# Reshaping a minibinder for a tail assembly chaperone

The surface this binder covered on its target, a tail assembly chaperone, was mostly helical, with methionines, valines and phenylalanines lying among charged side chains. The binder had 83 residues and three helices.

Target sequence: MALLGRDQILGASDFETRDVECPEWGGTVRVRPLTAVQRSLIESTMLEANQTKRFDKVGKVAIQCVAWCVVDEQGERVFTEADVKALGEKSSAPILRLRDAIFELSGMSKGAVEEEVEDFTETPTGSSSSV

Starting binder: GDLLEEFREILREIFREFKENADDKNFGDYLERLENAFYEFVKENGVSEEEKKELRKINQRMAILILMYIFLGFDFKEDEKKQ

Structure prediction before any mutation:
């Protein structure tokens, strides 16, 4: 098996999607995982919240993830940043259900967090804990 | 090596207690315990500046993990604005 080069890595489709039932809205919504940059932004938000003891930006993370990760049949984003305020006015249950699916696809579920805490003992020292 | 692993065990114990006892009102106590654990561990062990830097990274990572864990359990909407 050959090592991948620049063009193969950048050209590869690497997003798995999931269809989430949203009966409150009368249908199904498709989500994809966060990109590496989007995940980094969420983790930076958590770090900043810990340092400042202000958690208002954390409260908006679920809505932002929905805006980033809800996709259509072609895998293209449905929402833009202009839709965040309107999404924030929706019922919380479907928003949180979508958040959970997005986080699970992104390797950021509660179970993934628990595994990382457990791996603190078994993780190679000085190395990144995830790929 | 051994110093970092000892600190990881301390943080893991804090996470276990957090997981069993924390809610949206008291999770800040666990973040404070992480902060205190770092300072006490550094004070009690004669750590190099490089070791201190690594301990800080580990401590910051655990804080992120706690926040992600509690975030997935709660809706952080406007409840906090009416203080």
């Amino acid at each position: 098996m050959a090592l991948l080069g620049r063009d193969q890595i950048l050209g590869a489709s690497d997003f798995e999607t999931r269809d989430v039932e949203c009966p409150e809205w009368g249908g199904t919504v498709r989500v994809r995982p966060l990109t590496a940059v989007q995940r980094s932004l969420i983790e930076s938000t958590m770090l900043e919240a810990n340092q400042t003891k202000r958690f208002d930006k954390v409260g908006k993370v679920a809505i932002q993830c929905v805006a980033w990760c809800v996709v259509d049949e072609q895998g293209e984003r449905v929402f833009t940043e202009a839709d965040v305020k309107a999404l924030g006015e929706k019922s919380s249950a479907p928003i949180l259900r979508l958040r959970d699916a997005i986080f699970e696809l992104s390797g950021m579920s509660k179970g993934a967090v628990e595994e990382e805490v457990e791996d603190f003992t078994e993780t190679p020292t000085g190395s990144s804990s995830s790929v | 090596g051994d110093l970092l692993e000892e600190f990881r065990e301390i943080l893991r114990e804090i996470f276990r207690e957090f997981k069993e006892n924390a809610d949206d009102k008291n999770f800040g106590d666990y973040l404070e315990r992480l902060e205190n654990a770092f300072y006490e561990f550094v004070k009690e062990n004669g750590v190099s500046e490089e070791e201190k830097k690594e301990l800080r990274k580990i401590n910051q990572r655990m804080a992120i993990l706690i926040l992600m864990y509690i975030f997935l359990g709660f809706d952080f909407k406007e409840d906090e604005k009416k203080q």

All structures and outcomes here came from computation, with no affinity ever measured. Each trial modified the best design so far, called the baseline. Substituted residues always belong to the binder, and their contact partners to the target.

## Trial 1: L72Q

L72, on helix 3, lay against target R99, F103, S109 and K110, its backbone hydrogen-bonded to R99. In this model, L72Q appeared to improve binding, and it entered the baseline.

Glutamine gave up R99, kept the other neighbors and hydrogen-bonded to the backbone of target M108. Its amide probably satisfied a polar group that leucine could not.

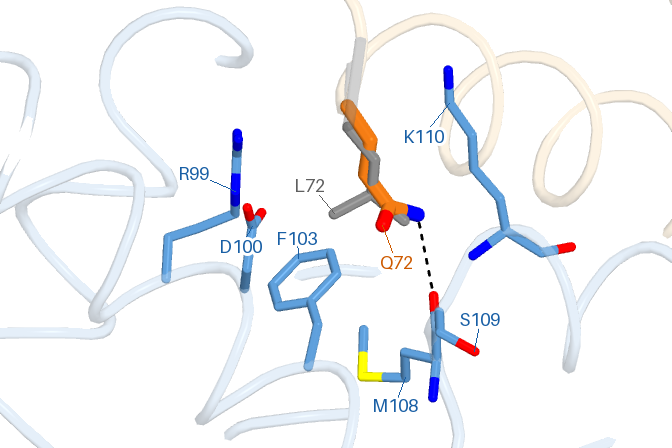
L72Q (old side chain gray, new orange) with target R99, F103, M108 and K110 (blue). Only one of the repeated predictions is pictured each time, with dashes for its possible hydrogen bonds; the description keeps to bonds found in a majority of the models.

## Trial 2: Q60F, L65A, F71Y, F76Y

Q60 touched target L47, L65 met V113 and E116, and F76 grazed G59. F71 sat in a pocket of target M46, V58, V61, A62, R99 and F103. Predicted binding by the variant trailed the baseline's by far.

Y71 hydrogen-bonded to R99 and the A62 backbone, F60 kept L47, and Y76 had no stable partner. A65 hardly reached the target, so lost hydrophobic packing may have contributed.

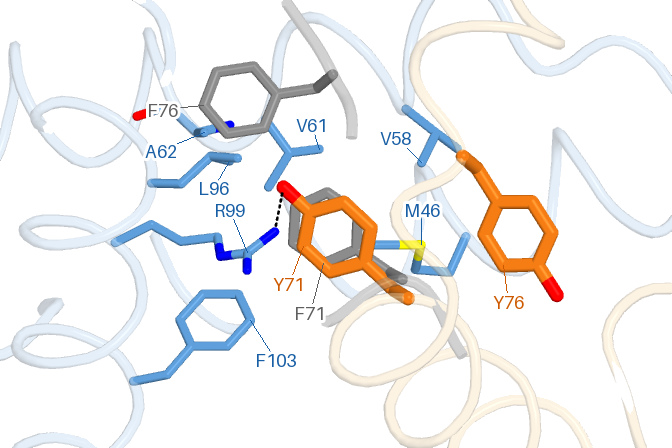
F71Y and F76Y with target M46, V58, A62 and R99.

## Trial 3: R61Q, M68Q, E78W, Q83M

On helix 3, R61 formed salt bridges with target E43 and E116, while M68 touched E43, M108 and V113. Loop residues E78 and Q83 had no lasting contacts. The computed comparison gave the baseline a large advantage.

Q61 retained only F120, Q68 met only M46, W78 brushed G59 and M83 stayed free. Removing the positive charge between two glutamates was a likely cost.

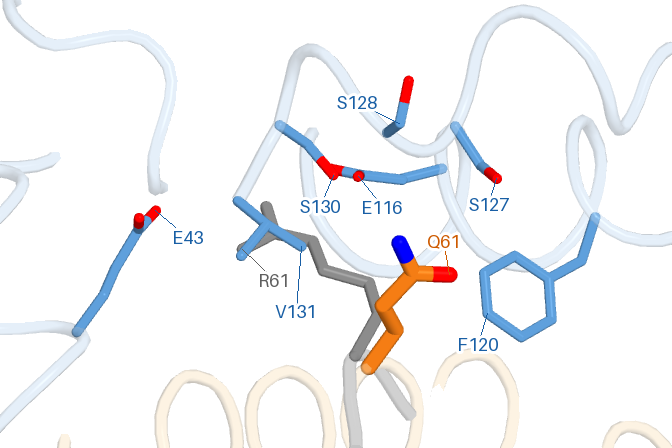
R61Q with target E43, E116 and F120.

## Trial 4: R8K, I58S, M62W, F71Y

R8, I58 and M62 surrounded target F120, and F71 occupied its pocket. The prediction: a worse binder.

K8 lost arginine's hydrogen bond to the F120 backbone, S58 lost contact, and W62 held only V117. Uncovering the F120 ring plausibly hurt, although Y71 again made its hydrogen bonds.

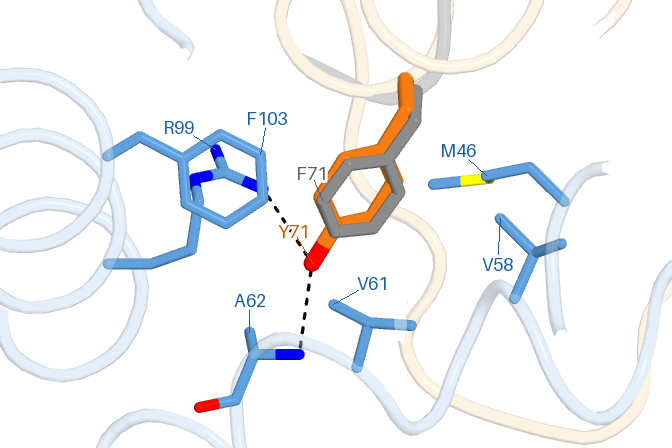
F71Y with target V61, A62, R99 and F103.

## Trial 5: R12M, L31M, R61M, I64V

R12 hydrogen-bonded to the backbone of target V117 and F120, L31 touched F55, R61 bridged the glutamates, and I64 covered E43, M46 and L47. With these substitutions, modelled binding dropped sharply.

V64 kept its partners and M31 added N50, but M12 and M61 lost the arginines' polar bonds. Methionine apparently could not stand in for a charged hydrogen-bond donor.

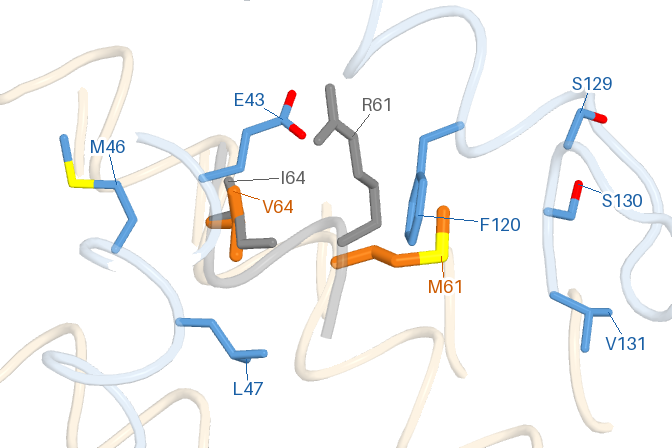
R61M and I64V with target E43, M46, L47 and F120.

## Trial 6: L31Y, Q60R, R61N, F71Y

L31 and Q60 rested on target F55 and L47 respectively, with R61 between the glutamates and F71 in its pocket. Introducing these substitutions was predicted to lower binding greatly.

Y31 and R60 kept those partners and Y71 repeated its hydrogen bonds, but N61 made no salt bridges. The arginine next door did not take them over, suggesting that the charge needed precise placement.

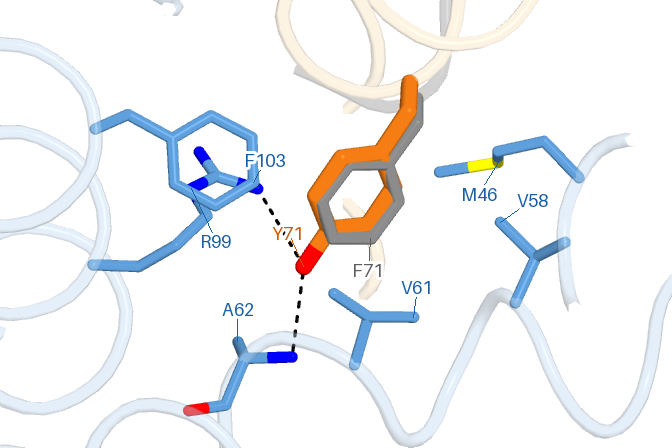
F71Y with target M46, A62, R99 and F103.

## Trial 7: R8Q, L11F, Q72E, E78I

R8 and L11, on helix 1, touched target F120, Q72 bonded to the M108 backbone, and E78 was free. In the model, the variant appeared worse at binding.

Q8 and F11 still reached F120, and I78 skimmed F55 and D56. E72 traded the M108 bond for bonds to K110 and sat near target D100, where like charges probably repelled.

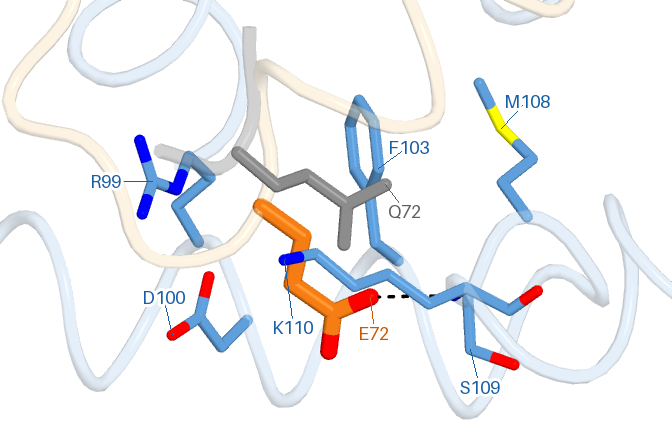
Q72E with target D100, M108 and K110.

## Trial 8: L31I, E35Q, M68L, F71W

From helix 2, L31 touched target F55 and E35 grazed K53. M68 lay against E43, M108 and V113, near binder F71. The variant's computed binding fell short of the baseline's.

I31 kept F55, Q35 hydrogen-bonded to K53, and L68 met M46, F103 and M108. W71 lost A62 and F103, hinting that tryptophan was too bulky to sit as phenylalanine had.

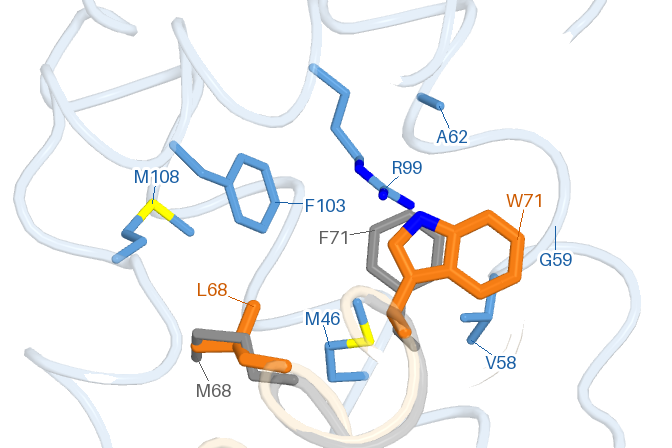
F71W and M68L with target M46, V58, F103 and M108.

## Trial 9: E5S, R12A, Q72V, E78M

R12 and Q72 both hydrogen-bonded to the target's backbone, whereas E5 only brushed F120 and T121 and E78 had no partner. In predicted binding, the advantage went to the baseline.

A12 touched only T121, and V72 lost the M108 bond while its backbone bonded to R99. S5 and M78 made little or no contact. Removing two long polar side chains at 12 and 72 was the likeliest cause.

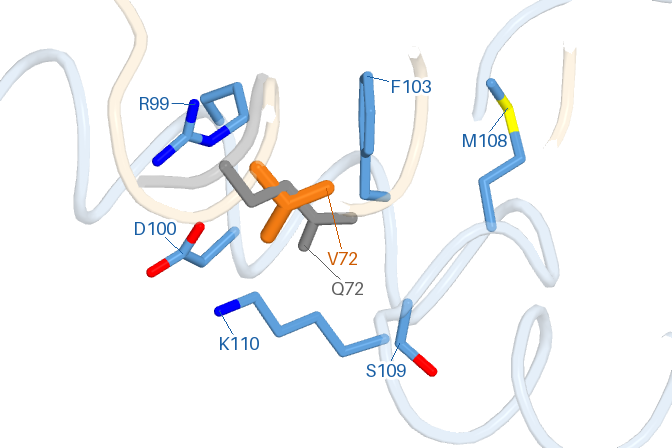
Q72V with target R99, F103, M108 and K110.

## Trial 10: E5R, R16K, K77S, E78D

E5 grazed target F120 and T121, R16 formed a salt bridge with E118, K77 touched S92, and E78 was free. The computed verdict: a better binder. All four substitutions joined the baseline.

R5 lightly touched T121 and E122, and binder E9 gained T121, but K16 lost its bridge, S77 scarcely reached S92 and D78 stayed free. Positive charge near target E122 may have helped, though the contacts did not clearly explain the gain.

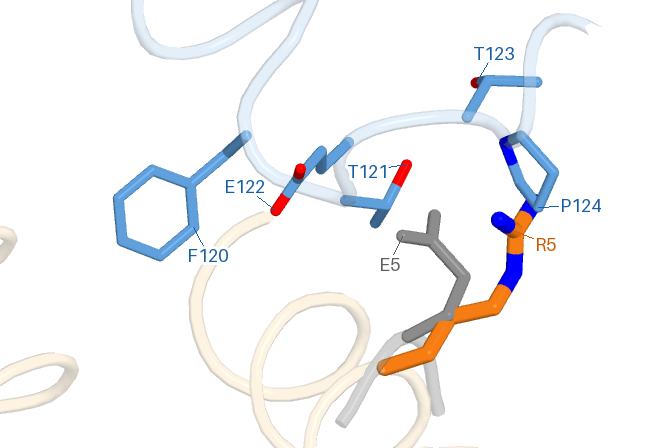
E5R with target F120, T121 and E122.

## Trial 11: L4I, I58A, M68L, G73T

L4 had no stable contact, I58 touched target F120, M68 met E43, M46, M108 and V113, and G73 skimmed K110. Given these substitutions, predicted binding rose, and all four were carried forward.

L68 shed E43 but kept its hydrophobic partners. Contacts at the other three positions were unchanged, and binder R61 regained F120. Leucine may have suited the greasy patch, or replacing glycine may have steadied helix 3, but neither effect was isolated.

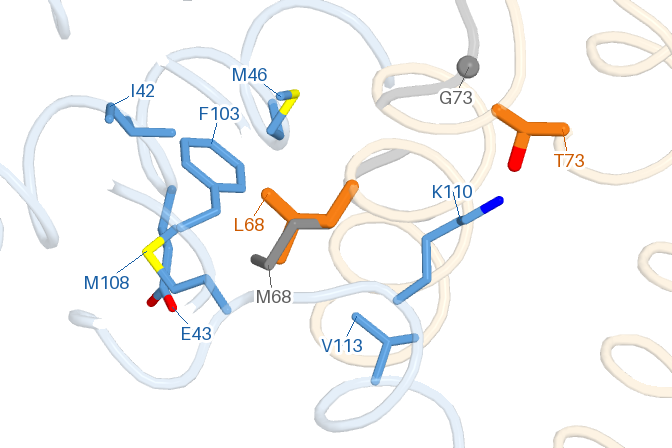
M68L and G73T with target M46, M108, K110 and V113.

## Trial 12: R5S, F27W, L67K, K81T

F27 and L67 shared target F55, with L67 also touching M46 and N50. R5 grazed T121 and K81 was free. Introducing the set lowered computed binding.

W27 shifted to Q51, K67 hydrogen-bonded to the M46 and A49 backbones, and S5 and T81 changed little. Binder L31 also let go of F55, so the loss of that ring's hydrophobic cover probably mattered.

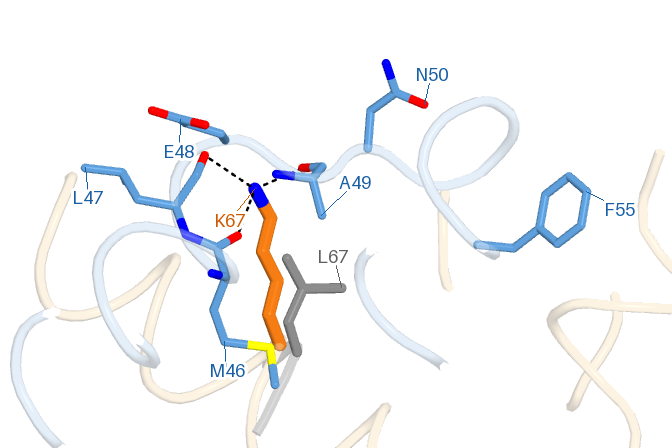
L67K with target M46, A49, N50 and F55.

## Trial 13: F76V

F76, in the loop after helix 3, leaned on target F55 and V58. In this model, F76V appeared to leave binding no better or worse, and the baseline kept F76.

Valine only brushed G59, which suggested that the ring's contacts were dispensable.

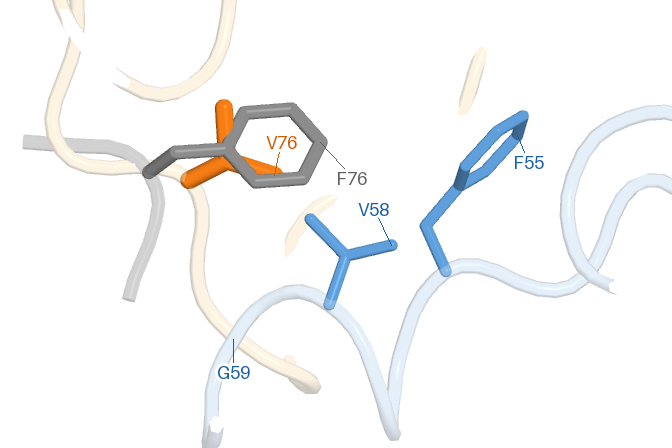
F76V with target F55, V58 and G59.

## Trial 14: R5L, I64M, L67A, Q72H

R5 skimmed target T121, I64 and L67 shared M46, L67 also met N50 and F55, and Q72 bonded to M108. The variant's modelled binding lagged far behind the baseline's.

H72 kept the M108 bond and added one to K110, and L5 changed little. However, M64 lost M46, A67 lost N50 and F55, and binder R61 lost its E43 bridge. Disrupted packing along helix 3 seemed the likely cause.

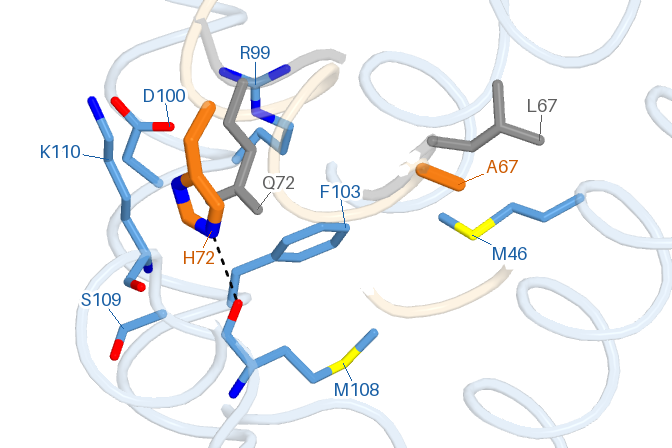
Q72H and L67A with target M46, M108 and K110.

## Trial 15: F27H, M62Q, F71L, S77R

F27 touched target F55, M62 covered V117 and F120, F71 filled its pocket and S77 grazed G59. The binding prediction favored the baseline.

H27 and R77 had no lasting contacts, Q62 hardly reached its partners, and L71 held only V61 and F103. Three hydrophobic patches thinned at once, and any could have been responsible.

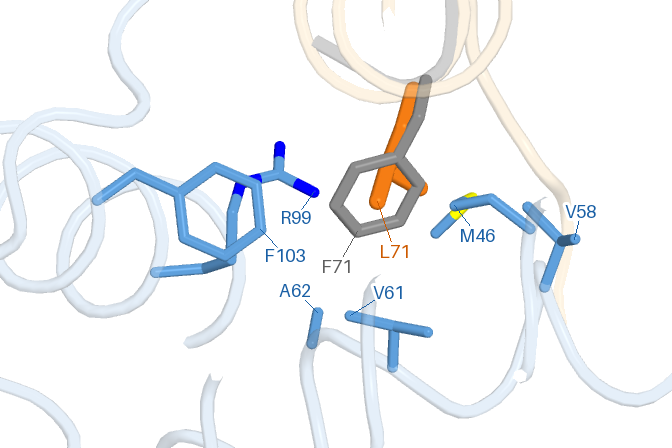
F71L with target M46, V58, V61 and F103.

## Trial 16: R8I, F15Y, A58L, Q72N

R8 and A58 touched target F120, F15 met V113 and V117, and Q72 lay against F103 while bonding to M108. The prediction: a far worse binder.

I8 and L58 still touched F120, but the bond to its backbone was gone. Y15 exchanged V113 for a hydrogen bond to E114, and the shorter N72 kept its M108 bond but lost F103. Several small losses may have added up.

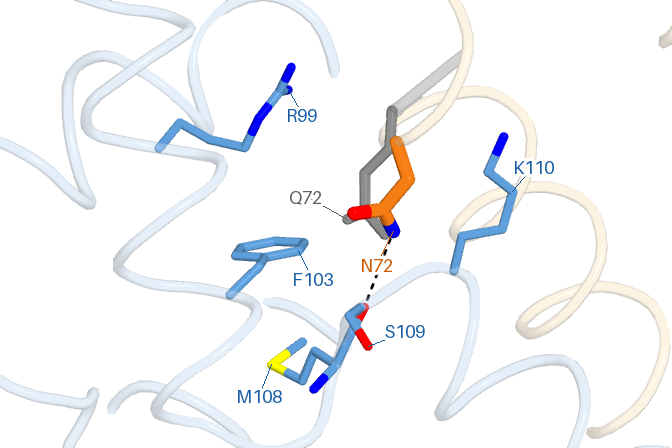
Q72N with target F103, M108, S109 and K110.

## The resulting design and what the target wants

The best design came from trial 11 and was predicted to bind far better than the start. It carried L4I, E5R, R16K, I58A, M68L, L72Q, G73T, K77S and E78D.

Final binder: GDLIREFREILREIFKEFKENADDKNFGDYLERLENAFYEFVKENGVSEEEKKELRKANQRMAILILLYIFQTFDFSDDEKKQ

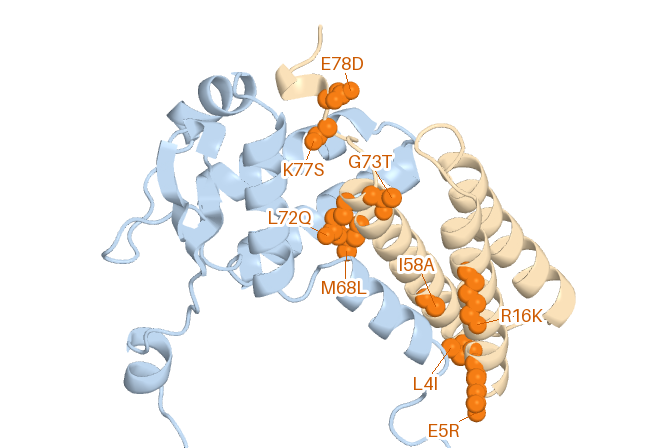
The final complex, with the target pale blue, the binder pale orange and side chains that differ from the start as orange spheres.

The predictions favored a hydrophobic face on binder helix 3, with I64, L65, L67 and L68 covering target M46, L47, F55, M108 and V113, and phenylalanine at 71 filling the pocket beside target F103. Binder L11, F15 and M62 covered the stretch from target V113 to F120, while binder F27 and L31 shielded F55.

They also favored long polar side chains in specific places: arginine at 61 between target E43 and E116, arginines at 8 and 12 reaching the target's backbone, and glutamine at 72 bonding to the M108 backbone. Of the gains, only L72Q was tested alone.

Variants fared worse in the model when they neutralized binder position 61, shrank 65 or 67, put charge at 67 or 72, or replaced F71 with tyrosine, tryptophan or leucine, though each of these came with other substitutions. Loop position 76 tolerated a smaller residue. Extra hydrogen bonds generally did not rescue designs that had given up central packing or the R61 salt bridges.